Student: What are the two sequences?

Tutor: The target, a CAP-Gly domain-containing protein from Mucilaginibacter oryzae, or possibly one domain of it, is: MNNENLAVGTRLRYTGKLFEGFDPQVPQAVFLGYDSNSWTGIWINYRGVVRFVSLSDIEVDKPLTEQ

Student: And our starting nanobody, numbered sequentially along its chain, is: QVQLVESGGGLVQAGDSLRLSCAASGRTSRTLFMAWFRQAPGKEREFVAAIFLRFGVTYYADSVRGRFTISKDNAKNTVNLRMNSLKSEDTAIYYCAALEGGRALRPTSPEQYDYWGQGTQVTVSS

Predicted complex (target, then binder):
């Protein structure tokens, strides 16, 4: 589960169930906004397709950094 | 039902700017995207720009990125396309379109749009 207050444009990784056109090797998506009629619904852009998904289906995509 | 009326087209010279407007009326509360497409003679209708109305997120074709700006005016229920640095290849009929509903949307694909205006001609002379 990612941050509850995601900003528009936040880079995400899709981790949910496969959908048509999803490539597991390219899981990156962009956060677009929270849905006003759903408690967990969000809108993302995945490779040009705007999709309605659940907050439980995404994680914030971190840059490659070492501690 | 959603009705869309474009305005603002005309004849301009290369390098000029122009502002198109699209007035939406009817049952617009279910509209998710509004977009501009264009069609030159003998060519397929091509994507220009779209806006996700709920969140204000914008999309542009590569050929217009940095030159055109799509925006919305919620008070007037209109969407505008500001076109700067116009080129002769921008000559086309510009159509406003609206997309309702769905959970997997391709805002650049004209076949997904439910409502269309009648178009406004933009001619850019060199």
């Amino acid at each position: 589960m990612n941050n509850e207050n995601l900003a528009v444009g936040t880079r995400l990784r899709y981790t949910g169930k496969l959908f048509e056109g999803f490539d597991p090797q390219v899981p990156q998506a962009v956060f677009l906004g929270y849905d006003s009629n759903s408690w967990t619904g969000i809108w993302i852009n995945y490779r040009g397709v705007v999709r309605f998904v659940s907050l439980s289906d995404i994680e914030v995509d971190k840059p490659l950094t070492e501690q | 039902q959603v009705q869309l009326v474009e305005s603002g087209g005309g004849l301009v010279q290369a390098g000029d700017s122009l502002r198109l407007s699209c007035a939406a009326s009817g049952r617009t509360s279910r509209t998710l995207f509004m977009a501009w497409f264009r069609q030159a003679p003998g060519k397929e209708r091509e994507f220009v720009a779209a806006i996700f109305l709920r969140f204000g997120v914008t999309y542009y074709a590569d050929s217009v990125r940095g030159r055109f700006t799509i925006s919305k005016d919620n008070a007037k229920n209109t969407v505008n396309l500001r076109m700067n640095s116009l080129k002769s290849e921008d000559t086309a009929i510009y159509y406003c379109a609206a997309l309702e509903g769905g959970r997997a949307l391709r805002p650049t694909s004209p076949e997904q749009y439910d409502y269309w205006g009648q178009g406004t001609q933009v001619t850019v002379s060199s």

Where is the site?

Tutor: It covers the target's strand residues Leu32 to Tyr34, Trp43, Asn45 and Val49 to Phe52, plus loop residues Asp35, Arg47 and Gly48. Every structure and binding outcome here comes from computation, and nothing is measured.

Student: The first trial pairs p.Ala104Phe with p.Leu105Ile in the binder's CDR3. What do the old residues touch?

Tutor: That is unknown, because the starting design has no reliable placement on the target. The pair is disfavored by the calculation. Placement stays uncertain, so neither edit can be blamed individually.

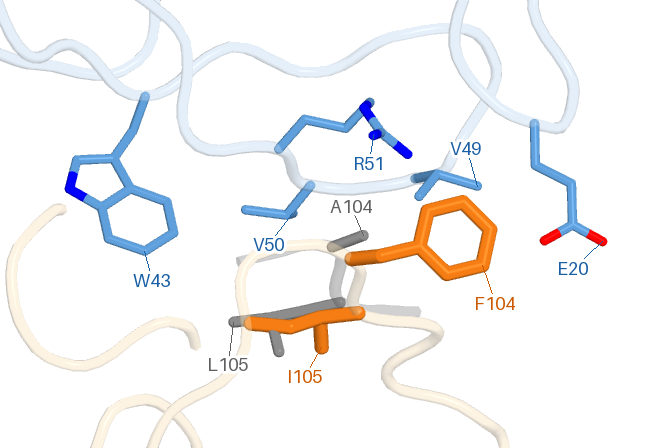
The p.Ala104Phe and p.Leu105Ile edits with target Glu20, Trp43 and Val49 to Arg51; old side chains are gray, new ones orange and target residues blue. These views use one predicted model apiece and draw its polar contacts as dashes; only those that persist from model to model count as bonds in the text.

Student: What about p.Phe33Tyr in CDR1 with p.Arg103Val in CDR3?

Tutor: Neither old residue has a known partner. The result is a poorer predicted binder. It adds a hydroxyl and removes a charge, but no dependable pose shows which matters.

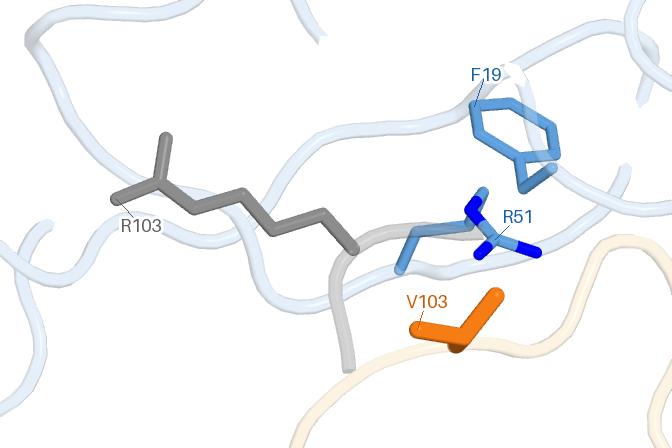
The p.Arg103Val edit with target Phe19 and Arg51, the old binder overlaid on the new pose.

Student: And p.Arg103Met alone?

Tutor: Arg103's contacts are still unresolved, and predicted binding is about level. Methionine keeps a long, flexible chain without the charge, and the binder remains unplaced.

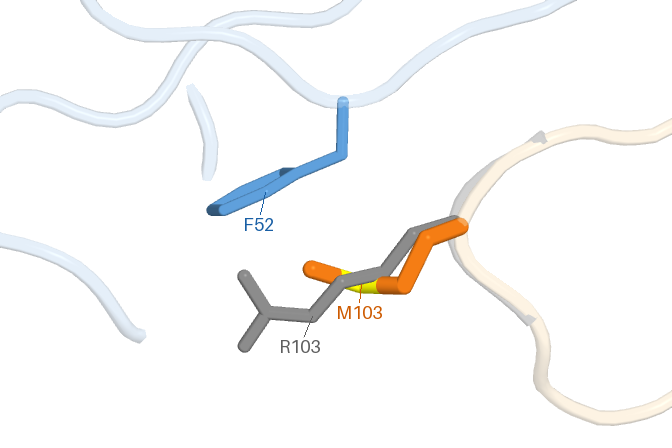
The p.Arg103Met edit with target Phe52.

Student: How does p.Phe55Leu in CDR2 fare?

Tutor: The ring has no established contacts, and the calculation is essentially indifferent to replacing it. The smaller hydrophobic side chain doesn't settle the pose.

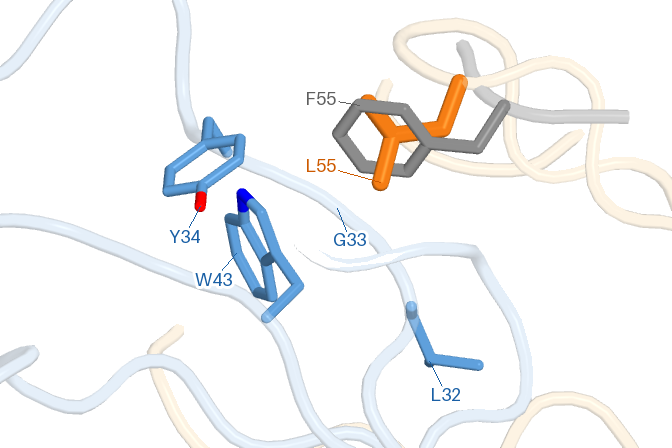
The p.Phe55Leu edit with target Leu32 to Tyr34 and Trp43.

Student: What about p.Gly102Val in CDR3?

Tutor: The glycine's surroundings are uncertain too. The calculation disfavors the edit. Valine might restrict a bend the loop needs, though no trustworthy pose supports that guess.

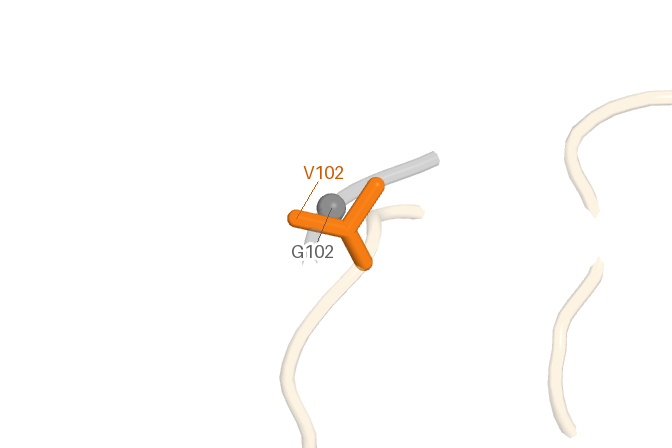
The p.Gly102Val edit, with no target residue close enough to draw.

Student: And p.Phe55Asn with p.Val57Ser in CDR2?

Tutor: Both replace hydrophobic residues whose partners are unknown. Predicted binding hardly moves, and the more polar loop still finds no clear position.

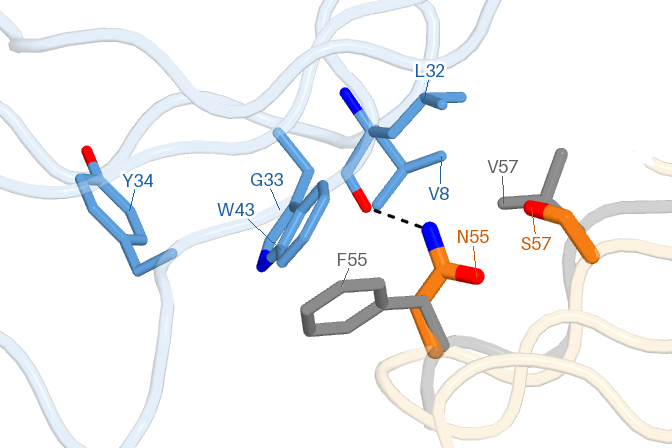
The p.Phe55Asn and p.Val57Ser edits with target Val8, Leu32 to Tyr34 and Trp43.

Student: What does p.Phe55Tyr do?

Tutor: Starting from the same unplaced ring, it gives a comparable predicted binder. The added hydroxyl brings no convincing pose, so the starting design remains the current lead.

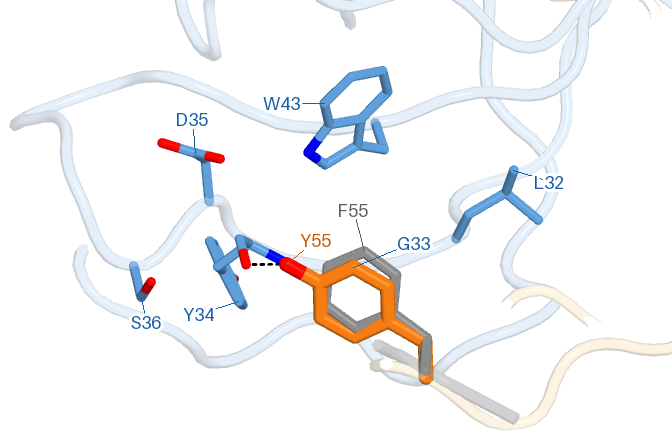
The p.Phe55Tyr edit with target Leu32 to Ser36 and Trp43.

Student: And p.Tyr59Phe in CDR2?

Tutor: Tyr59 has no assignable contacts. This edit is favored by the calculation and becomes the current lead. The binder now takes a confident pose, with Phe59 against target Val50. Plausibly, a plain ring suits that nonpolar surface because it has no hydroxyl to bury without a partner.

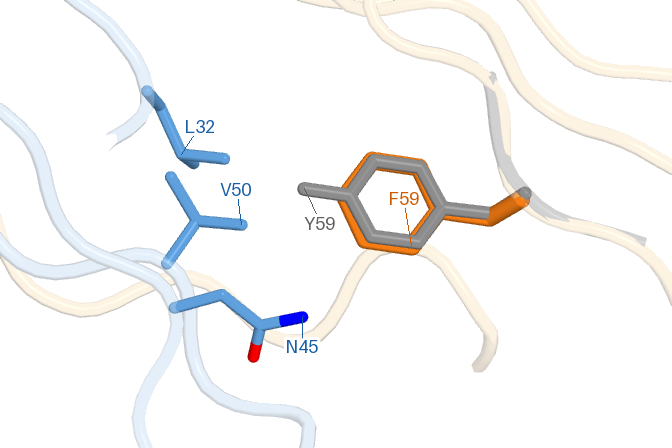
The p.Tyr59Phe edit with target Leu32, Asn45 and Val50.

Student: What about p.Phe52Leu in CDR2 with p.Arg103Ile?

Tutor: The binder's Phe52 rests on target Leu32, Trp43 and Val50. Its Arg103 lies against the target's own Phe52, and their backbones share a hydrogen bond. The pair makes a far poorer predicted binder, and the pose becomes unreliable. Leucine may underfill the ring's space, or isoleucine's branch may crowd the backbone pairing; this trial can't separate them.

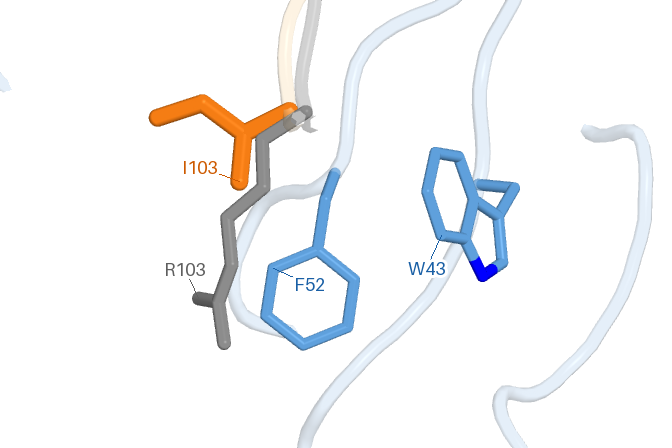
The p.Arg103Ile edit with target Trp43 and Phe52.

Student: And p.Phe55Leu with p.Leu105Pro?

Tutor: Binder Phe55 covers target Leu32, Gly33, Tyr34 and Trp43, while Leu105 forms a backbone hydrogen bond with target Val50. The calculation strongly disfavors the combination, and no reliable pose survives. Proline is a suspect, since it lacks an amide hydrogen and constrains the backbone.

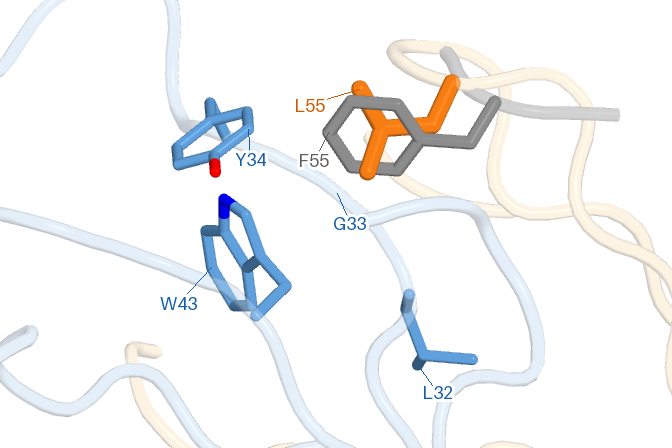
The p.Phe55Leu edit, made alongside p.Leu105Pro, with target Leu32 to Tyr34 and Trp43.

Student: And p.Phe55Leu with p.Leu105Ile?

Tutor: The old contacts are those just described. This is a better predicted binder, and both edits enter the current lead. Leu55 keeps target Leu32, Gly33 and Trp43 but leaves Tyr34, and Ile105 preserves the backbone bond to target Val50. Elsewhere, binder Arg106 gains a hydrogen bond to the backbone of target Arg47, and binder Phe52 loses target Leu32.

Isoleucine's preference for extended backbones may help, but neither edit earns the credit alone. This design differs from the previous trial only at position 105, which points to proline as the trouble there.

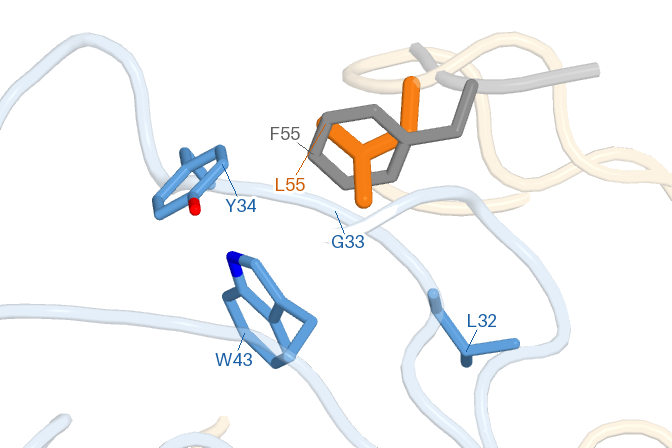
The p.Phe55Leu edit, made alongside p.Leu105Ile, with target Leu32 to Tyr34 and Trp43.

Student: What about p.Arg106Met in CDR3?

Tutor: Besides its hydrogen bond to target Arg47, Arg106 leans on target Val49. The edit is disfavored by the calculation. Methionine only grazes target Gly48 and Val49, and its side chain cannot donate a hydrogen bond, which likely explains the drop.

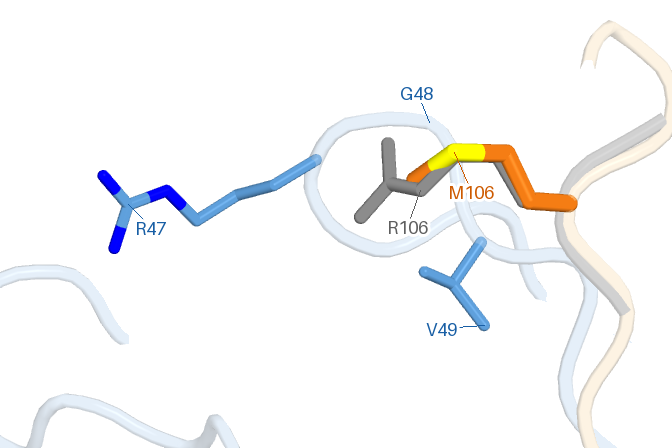
The p.Arg106Met edit with target Arg47, Gly48 and Val49.

Student: And p.Leu99Arg in CDR3?

Tutor: Leu99 makes no consistent contact with the target. The calculation favors arginine, so it joins the current lead. Arg99 has no steady target partner either, leaving the gain unexplained by contacts.

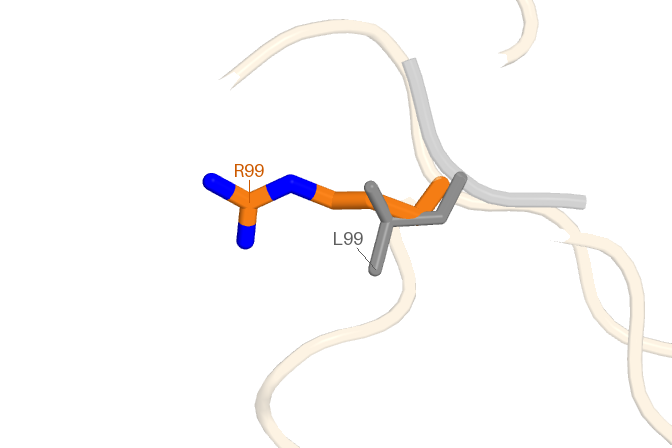
The p.Leu99Arg edit, with no target residue close enough to draw.

Student: How about p.Val57Leu?

Tutor: Binder Val57 sits against target Leu32. Predicted binding is much the same, and the edit isn't kept. Leucine meets the same partner, so the extra bulk apparently adds little.

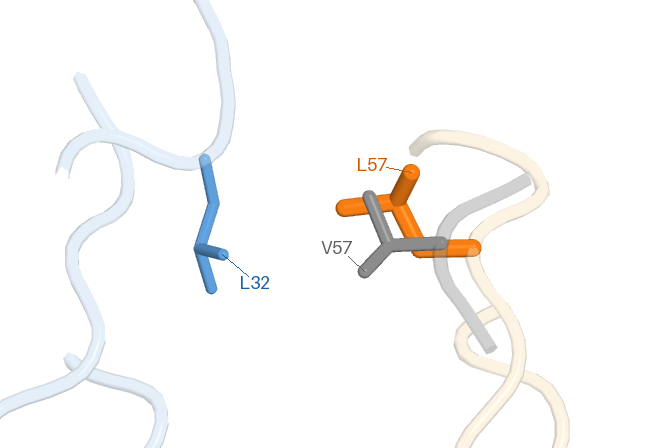
The p.Val57Leu edit with target Leu32.

Student: What does p.Arg103Met do in this background?

Tutor: Arg103 has its backbone bond and packing with target Phe52. The calculation shows no real preference, so arginine stays. Methionine retains both interactions, suggesting that the charge is dispensable.

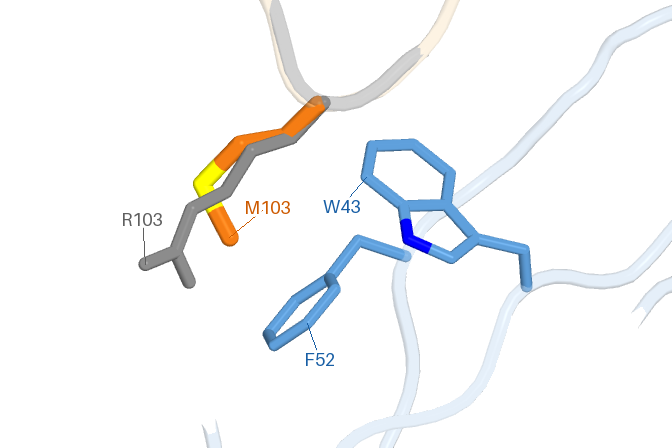
The p.Arg103Met edit with target Trp43 and Phe52.

Student: And p.Phe33Tyr alone?

Tutor: Binder Phe33 presses on target Val50. Tyrosine yields a poorer predicted binder. The contact persists, so the cost may come from placing a hydroxyl in nonpolar surroundings, as suspected at position 59.

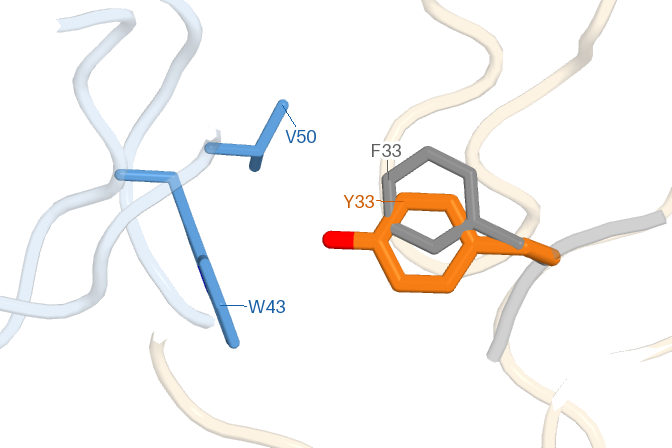
The p.Phe33Tyr edit with target Trp43 and Val50.

Student: What about p.Thr58Met in CDR2?

Tutor: Thr58 has no lasting target contact. The prediction is practically unchanged, and threonine stays. Methionine finds no steady partner either, so this side chain probably matters little to the interface.

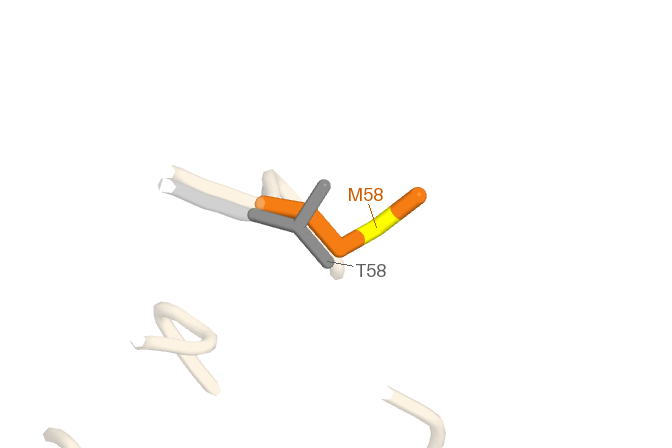
The p.Thr58Met edit, with no target residue close enough to draw.

Student: And p.Val57Leu together with p.Arg103Met?

Tutor: The old residues touch target Leu32 and Phe52, respectively. The pair is neither favored nor disfavored to any real extent and is not carried forward. The same contacts remain, consistent with each edit being neutral alone.

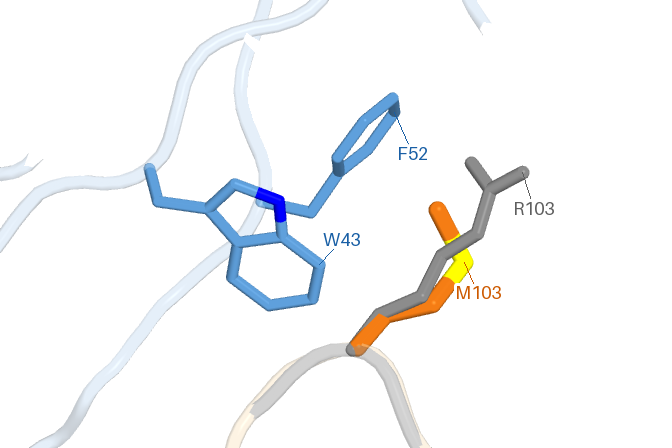
The p.Arg103Met edit, made alongside p.Val57Leu, with target Trp43 and Phe52.

Student: Which design comes out best overall?

Tutor: The one carrying p.Phe55Leu, p.Tyr59Phe, p.Leu99Arg and p.Leu105Ile. It is a far better predicted binder than the start, with a confidently modelled interface. Its sequence is: QVQLVESGGGLVQAGDSLRLSCAASGRTSRTLFMAWFRQAPGKEREFVAAIFLRLGVTFYADSVRGRFTISKDNAKNTVNLRMNSLKSEDTAIYYCAAREGGRAIRPTSPEQYDYWGQGTQVTVSS

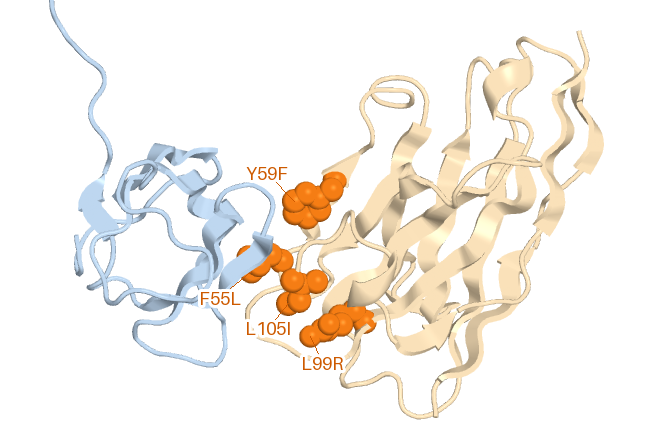
The final complex, target pale blue and binder pale orange, with side chains that differ from the start as orange spheres.

Student: So what does this target want from a binder?

Tutor: The predictions favor hydrophobic cover for its strands. Binder Phe33, Phe52, Phe59 and Pro107 gather around target Val50, with plain rings preferred at 33 and 59. Binder Phe52 and Leu55 meet target Trp43, while Leu55 and either valine or leucine at 57 cover target Leu32.

They also favor CDR3 pairing its backbone with the target's, from binder 103 to target Phe52 and from binder 105 to target Val50, with binder Ala104 against target Arg51. Arginine or methionine serves at 103, and isoleucine fits at 105. Among the polar contacts, binder Arg106 bonds to the backbone of target Arg47, and binder Arg54 forms a salt bridge with target Asp35, though no trial tests that bridge. Arginine is also preferred at 99, for unclear reasons.

The predictions argue against tyrosine at 33 or 59, proline at 105, methionine at 106, leucine at 52 combined with isoleucine at 103 and, less certainly, valine at 102.